# Designing a Helical Binder for a CRM Domain Protein

The target is a bacterial CRM domain-containing protein. Its binding site is a surface of helices and adjoining loops, where acidic side chains lie beside hydrophobic ones.

Target sequence: MKLSGKEKRKLRAAGNRLKPEVWIGKEGISEGVAETIENSFQTKELVKIKLQENCSLDKNEAAQILAQMITAQVVQIIGNTILLYRPLPEQAEEFLRCCGFLFRTYPKIHQTGG

The starting design is a 73-residue minibinder with two helices joined by a loop: SQAEIDYNEGMLAGLRQAIIDFKRQTKEYEALQAARGSQAYRYMIITLKLAVKRYNPYAKVTKRRIARLKAAQ

Here is the predicted structure of the unmutated complex.
Amino acid sequence: MKLSGKEKRKLRAAGNRLKPEVWIGKEGISEGVAETIENSFQTKELVKIKLQENCSLDKNEAAQILAQMITAQVVQIIGNTILLYRPLPEQAEEFLRCCGFLFRTYPKIHQTGG
Amino acid sequence: SQAEIDYNEGMLAGLRQAIIDFKRQTKEYEALQAARGSQAYRYMIITLKLAVKRYNPYAKVTKRRIARLKAAQ
């Protein structure tokens, strides 16, 4: 899931016109916040997240956690705003291959085939 | 073609099995978190729950693709 420099510039330009959809405050990245971002990616390729002043997470730290948790790519971090990209499900064939990586890297505590 | 249909049917089966596995792993991590009285597994639990939510539309898209390929034969 690598974006070219040209693709990133195009996404950043599109992102400049977006309003934040999600705000992260002093509770950090809650299940509700993460679910809201996931729901947005069902119909959108770009989601903008804003860290409020009372957020204890560093912007780079938050971006890393979100990228891993949502399986999205960080396109831009400016000020307290994070721009994430993930292809729509119809266009996610290469991304499904990467999802195999995500599935493979989660340790199974109690492996059962069924 | 039949080869395309077979590939996507395999992918759909894999996606469905992954969803089952993610649900099982979620329950396992939740039990560990409860038993240890710890929030150490919090982000992993959220990640697994979101993977279930994410994989459902992938499976739907794959199923629709199979239907389109079969209709085109």
């Amino acid at each position: 899931m690598k974006l070219s420099g040209k693709e990133k510039r195009k996404l950043r330009a599109a992102g400049n016109r977006l309003k934040p959809e999600v705000w992260i405050g002093k509770e950090g990245i809650s299940e509700g916040v993460a679910e809201t971002i996931e729901n947005s990616f069902q119909t959108k390729e770009l989601v903008k997240i804003k860290l409020q002043e009372n957020c204890s997470l560093d912007k780079n730290e938050a971006a890393q956690i979100l990228a891993q948790m949502i399986t999205a790519q960080v396109v831009q971090i400016i000020g307290n705003t994070i721009l994430l990209y993930r292809p729509l499900p119809e266009q996610a064939e290469e991304f499904l291959r990467c999802c195999g990586f995500l599935f493979r890297t989660y340790p199974k505590i109690h492996q059962t085939g069924g | 073609s039949q080869a395309e249909i077979d590939y996507n049917e395999g992918m759909l089966a894999g996606l469905r099995q992954a969803i089952i596995d993610f649900k099982r792993q979620t329950k396992e991590y939740e039990a560990l978190q409860a038993a240890r009285g710890s929030q150490a597994y919090r982000y992993m639990i959220i990640t697994l729950k979101l993977a279930v939510k994410r994989y459902n539309p992938y499976a739907k898209v794959t199923k629709r693709r199979i239907a389109r390929l079969k209709a085109a034969q």

All structures here are computed, and the effects on binding are estimates that no experiment has tested. Each variant is made from the running best and compared with it, and its replacements carry forward only if predicted binding improves.

## Variant 1

Following p.Arg42Asn + p.Ile46His + p.Thr47Trp + p.Val61Tyr, the binder is predicted to bind far less tightly. In the starting design, Ile46 and Thr47 of helix 2 rest against target Met69. A polar histidine and a bulky tryptophan may fit poorly there, but the variant cannot be placed reliably, so its contacts are unknown.

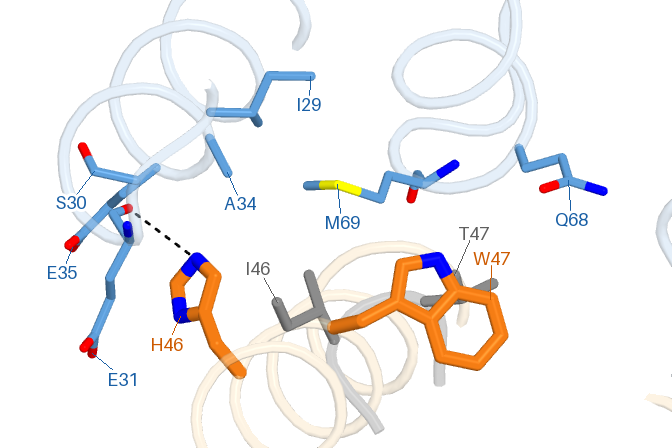
Replacements p.Ile46His + p.Thr47Trp near target Glu31 and Met69, with old side chains gray, new ones orange and target residues blue. Dashes in these pictures mark polar contacts in a single prediction; a bond that most other predictions lack is treated as absent in the text.

## Variant 2

Given p.Glu28Ser + p.Ile46Met + p.Lys53Asn, the binder is expected to bind worse. Binder Met46 extends to target Ile29 and Ser30, but Asn53 gives up the lysine's contacts with target Glu38 and Asn39. The binder also shifts, and either change could contribute.

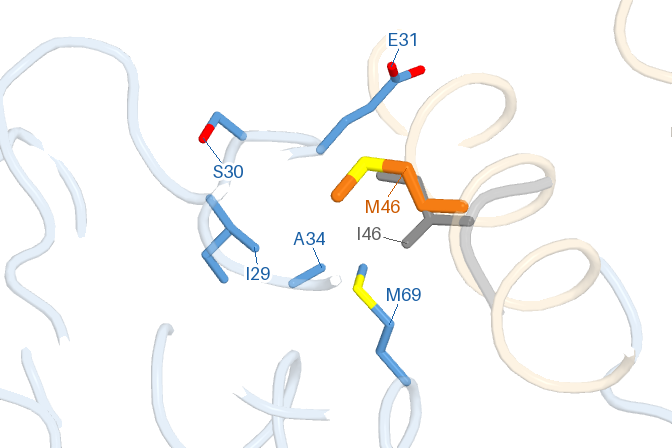
Replacement p.Ile46Met near target Ile29, Ser30, Glu31 and Met69.

## Variant 3

After p.Glu28Leu + p.Leu50Ile + p.Tyr55Leu + p.Tyr58Trp, the binder is predicted to bind about as before. Binder Ile50 still meets target Ala34, Glu35 and Glu38, and Trp58 still covers target Pro89 and Ala92. Both preserve the character of the original side chain, which may explain the tolerance.

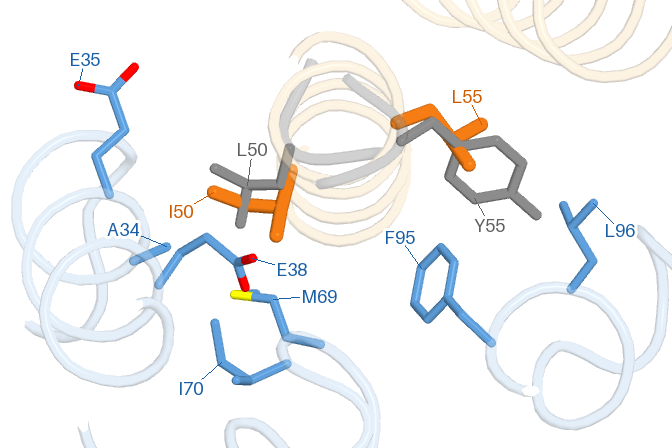
Replacements p.Leu50Ile + p.Tyr55Leu near target Ala34, Glu38 and Phe95.

## Variant 4

The pair p.Gly10Met + p.Pro57Val greatly improves predicted binding, and this variant becomes the running best. Binder Val57 keeps the proline's contact with target Pro89 and adds target Gln42, while position 10 has no lasting contact before or after. Glycine and proline both tend to destabilize helices, so removing them may steady the fold, although neither replacement is tested alone.

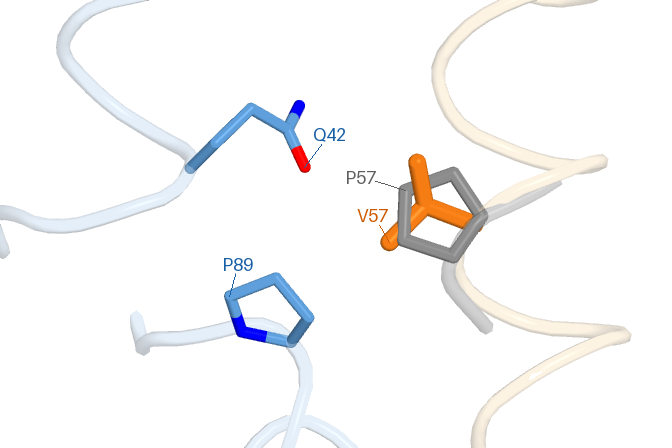
Replacement p.Pro57Val near target Gln42 and Pro89.

## Variant 5

With p.Lys49Ile + p.Tyr58Ser, modeled binding suffers greatly. Isoleucine cannot form the salt bridge from binder Lys49 to target Glu31. Farther along helix 2, the small serine abandons the tyrosine's packing against target Pro89, Ala92 and Leu96.

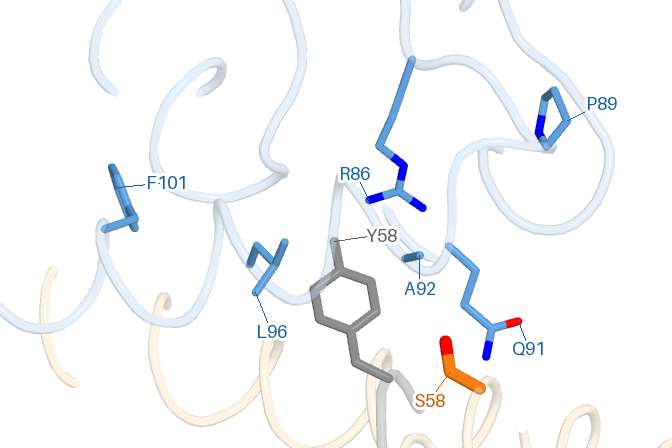
Replacement p.Tyr58Ser near target Pro89, Ala92 and Leu96.

## Variant 6

Following p.Arg36His + p.Tyr43Trp + p.Thr47Ile + p.Tyr58Gln, the binder is expected to bind much less tightly. Binder Trp43 gains target Leu57, but Ile47 trades target Tyr106 for Gln68, and Gln58 retains only target Leu96. Losing the ring at position 58 is again a plausible cost.

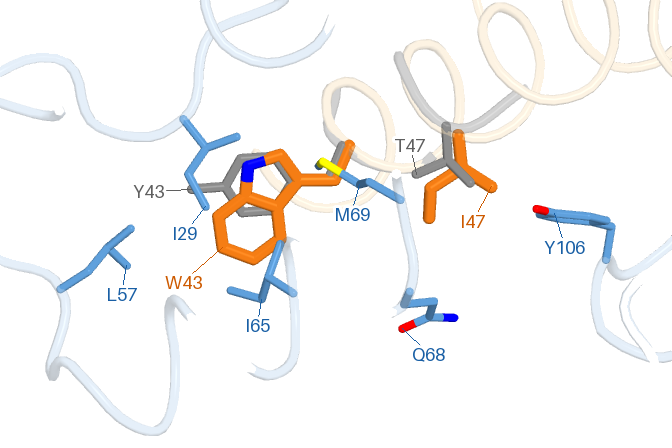
Replacements p.Tyr43Trp + p.Thr47Ile near target Leu57, Gln68 and Met69.

## Variant 7

Given p.Tyr29Asp + p.Leu48Met + p.Lys53Ile, the binder is predicted to bind much the same. Binder position 53 exchanges a hydrogen bond to target Asn39 for packing against target Glu35 and Glu38. Positions 29 and 48 release target Ile109 and Tyr106, respectively, so gains and losses may cancel.

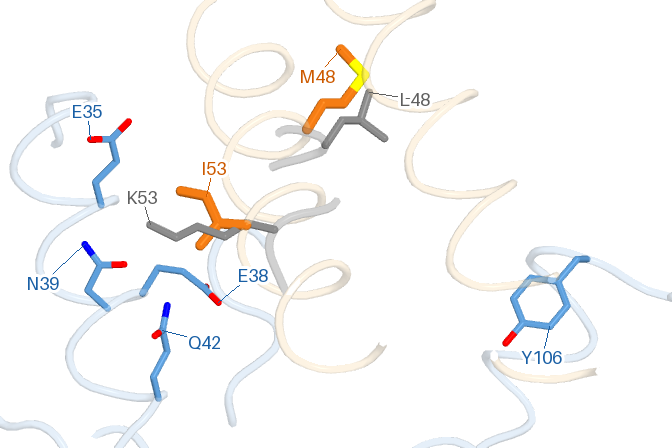
Replacements p.Lys53Ile + p.Leu48Met near target Glu35, Glu38 and Tyr106.

## Variant 8

After p.Arg36Thr + p.Thr47Met + p.Lys49Asn, the binder is expected to bind more loosely. Neutral Asn49 offers target Glu31 a hydrogen bond in place of a salt bridge, probably a poorer match for the acid. Binder Met47 also loses target Tyr106, and loop position 36 loses target Gln111.

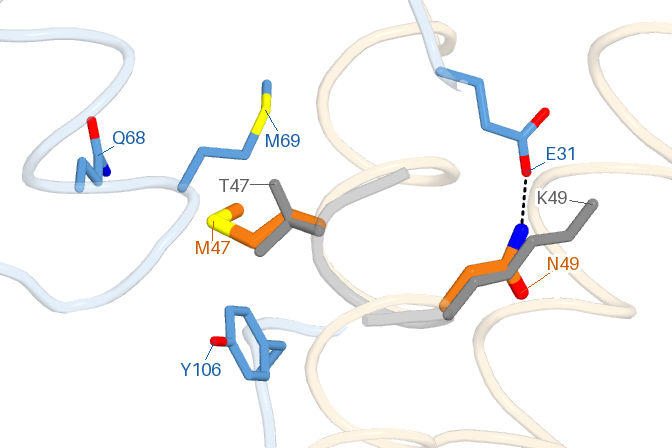
Replacements p.Thr47Met + p.Lys49Asn near target Glu31, Met69 and Tyr106.

## Variant 9

The combination p.Arg36Leu + p.Leu50Tyr + p.Ala51Met greatly weakens predicted binding. Binder Leu50 normally lies against target Ala34, Glu35 and Glu38, where a tyrosine may be too large. No dependable structure of the complex emerges to confirm this.

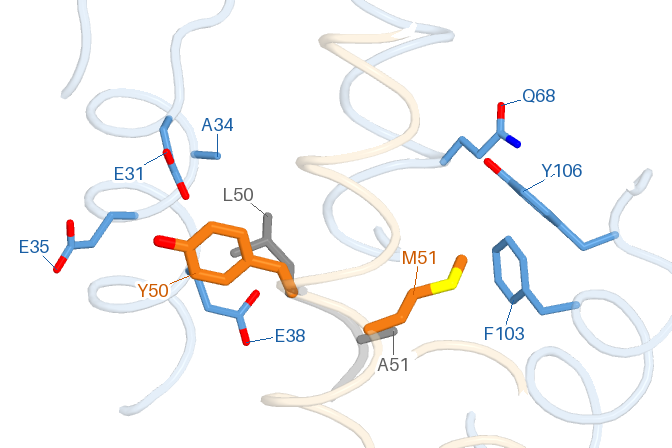
Replacements p.Leu50Tyr + p.Ala51Met near target Ala34, Glu38 and Tyr106.

## Variant 10

With p.Met11Glu + p.Gln25Met + p.Arg54His + p.Tyr58His, computed binding suffers. Binder Arg54 forms a salt bridge with target Glu38 and hydrogen bonds to target Thr71 and the Ile70 backbone. The shorter histidine instead bonds to target Arg86 as the binder shifts, which may not repay the lost network.

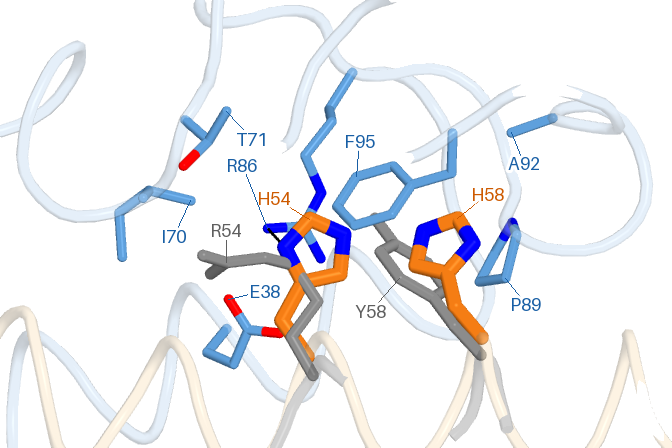
Replacements p.Arg54His + p.Tyr58His near target Glu38, Arg86 and Pro89.

## Variant 11

Following p.Tyr29Ile + p.Tyr41Trp + p.Leu50Lys, the binder is predicted to bind far less tightly. Both original tyrosines touch target Ile109. Lysine might seem suited to the target glutamates around binder position 50, but burying a charge is costly. This explanation is tentative because the variant's placement is uncertain.

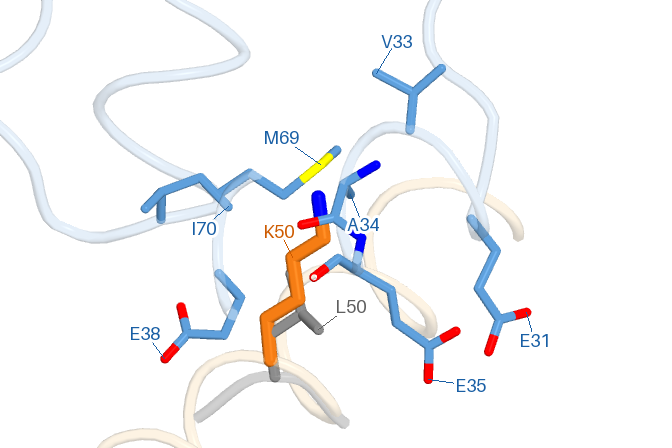
Replacement p.Leu50Lys, laid onto the earlier design's pose, near target Ala34, Glu35 and Glu38.

## Variant 12

Given p.Gln2Asn + p.Lys53Ile + p.Tyr55Phe, the binder is expected to bind better, and it becomes the running best. Binder Ile53 again lies against target Glu35 and Glu38, plausibly using their nonpolar stems, and Leu50 gains target Met69. Binder Phe55 stays on target Phe101 but loses the hydrogen bond to its backbone, while position 2 makes no stable contact. Since Ile53 also appears in the neutral variant 7, it cannot take sole credit.

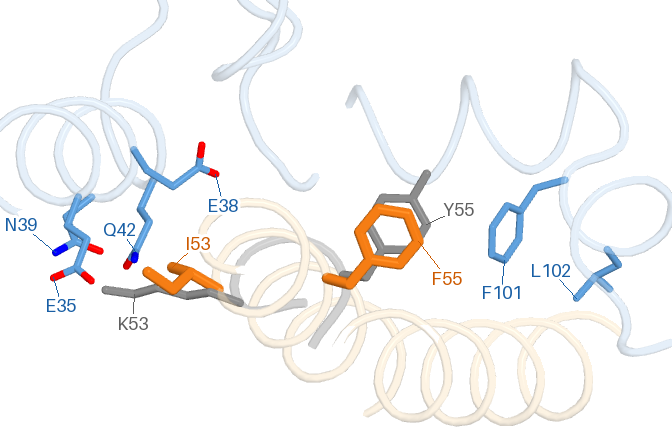
Replacements p.Lys53Ile + p.Tyr55Phe near target Glu35, Glu38 and Phe101.

## Variant 13

After p.Asn2Gln + p.Asp6Glu, the binder is predicted to bind about as before. Both replacements conserve side-chain chemistry near the start of helix 1, and neither position holds the target before or after.

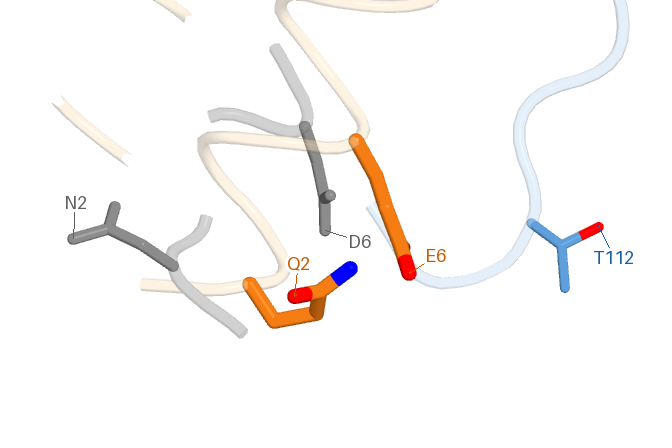
Replacements p.Asn2Gln + p.Asp6Glu, shown with target Thr112.

## Variant 14

The pair p.Glu4Ser + p.Tyr7Phe has essentially no effect on modeled binding. Binder position 4 stays out of contact, while the ring at position 7 moves from target Leu102 to Arg97, apparently an even exchange.

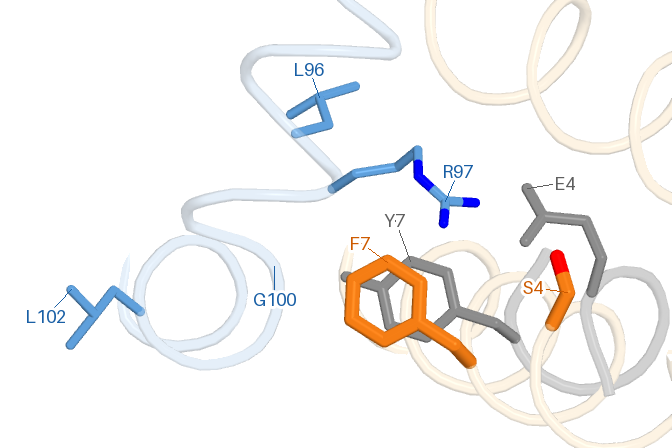
Replacements p.Glu4Ser + p.Tyr7Phe, shown with target Arg97 and Leu102.

## Variant 15

With p.Tyr7Met + p.Leu50Tyr, predicted binding suffers greatly. Binder Tyr50 loses the leucine's contacts with target Met69 and Ile70, and neighboring Ile53 and Arg54 no longer pack against target Glu38. Binder Met7 meets target Arg97 just as the tolerated phenylalanine does, so crowding at position 50 is the likelier cause.

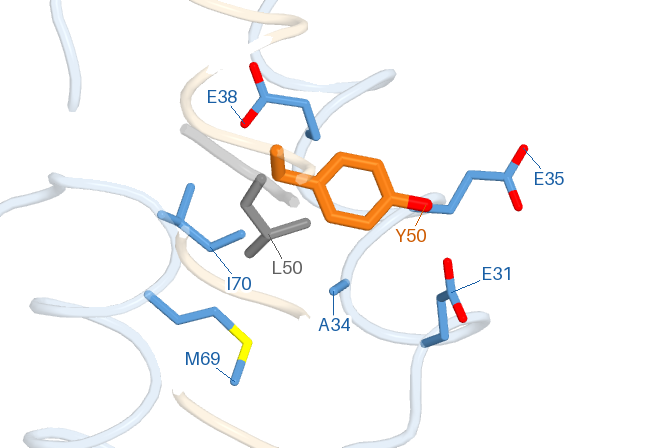
Replacement p.Leu50Tyr near target Glu38, Met69 and Ile70.

## Variant 16

Following p.Leu32Lys + p.Gly37Pro + p.Arg42Phe + p.Ala51Arg, the binder is predicted to bind more tightly, and it becomes the running best. Direct contacts do not explain this: binder Phe42 only grazes target Ile29 and Ser30, losing the arginine's backbone hydrogen bond, and the other new residues make no lasting contact. Proline may stiffen the binder's loop. Elsewhere, binder Tyr58 and Val61 gain packing against target Glu93, and binder Arg65 forms a salt bridge with it.

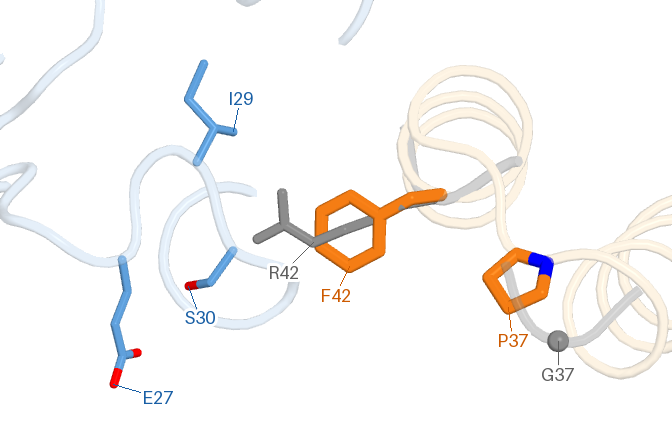
Replacements p.Arg42Phe + p.Gly37Pro, shown with target Glu27, Ile29 and Ser30.

## Variant 17

Given p.Asn8Asp + p.Leu15Ile + p.Ile53Leu + p.Arg54Trp, the binder is expected to bind far worse. Binder Trp54 reaches target Phe95 and Leu96 but forfeits the arginine's salt bridge and hydrogen bonds, while Leu53 leaves target Glu35 and Glu38. The new hydrophobic packing apparently cannot compensate.

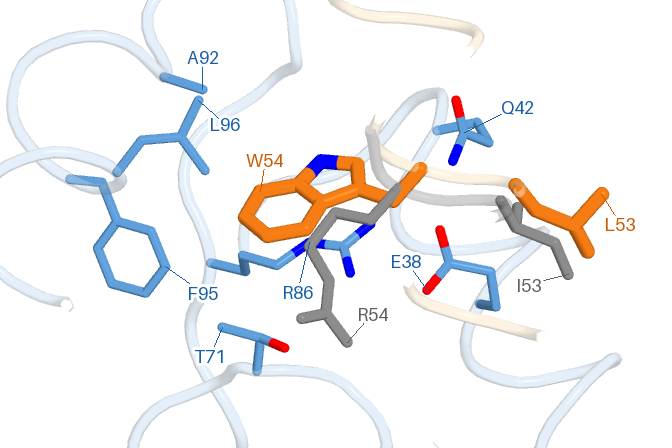
Replacements p.Arg54Trp + p.Ile53Leu near target Glu38, Thr71 and Phe95.

## The resulting design

Variant 16 is the overall best, with far better predicted binding than the start and a confidently modeled interface. It accumulates the replacements of variants 4, 12 and 16.

Final sequence: SNAEIDYNEMMLAGLRQAIIDFKRQTKEYEAKQAARPSQAYFYMIITLKLRVIRFNVYAKVTKRRIARLKAAQ

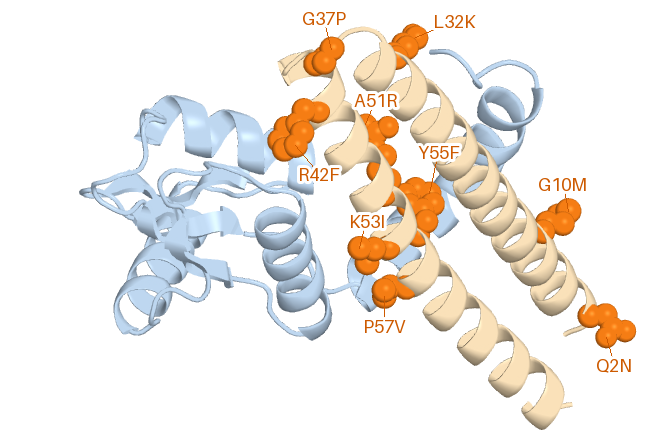
The final complex, with the target pale blue, the binder pale orange and side chains that differ from the start as orange spheres.

## What the target wants

The predictions favor an interface carried by binder helix 2, although every variant combines replacements, so individual preferences are inferred. At its center, they favor a medium-sized aliphatic residue at position 50 against target Ala34 and Met69, and arginine at 54 to engage target Glu38, Thr71 and the nearby backbone. Isoleucine suits position 53, and lysine at 49 complements target Glu31.

Toward one end, binder Tyr43 and Ile46 supply hydrophobic cover for target Met69. Toward the other, the models favor valine at 57 against target Pro89 and a large aromatic residue at 58 over target Ala92. Binder Val61 and Arg65 add support at target Glu93, as do Tyr7 and Met11 of helix 1 at target Arg97.

The predictions argue against tyrosine or lysine at binder position 50, removal of the positive charge at 49 or 54, and smaller polar residues at 58. More tentatively, they also disfavor enlarging Thr47 and leaving glycine at 10 or proline at 57 within the helices.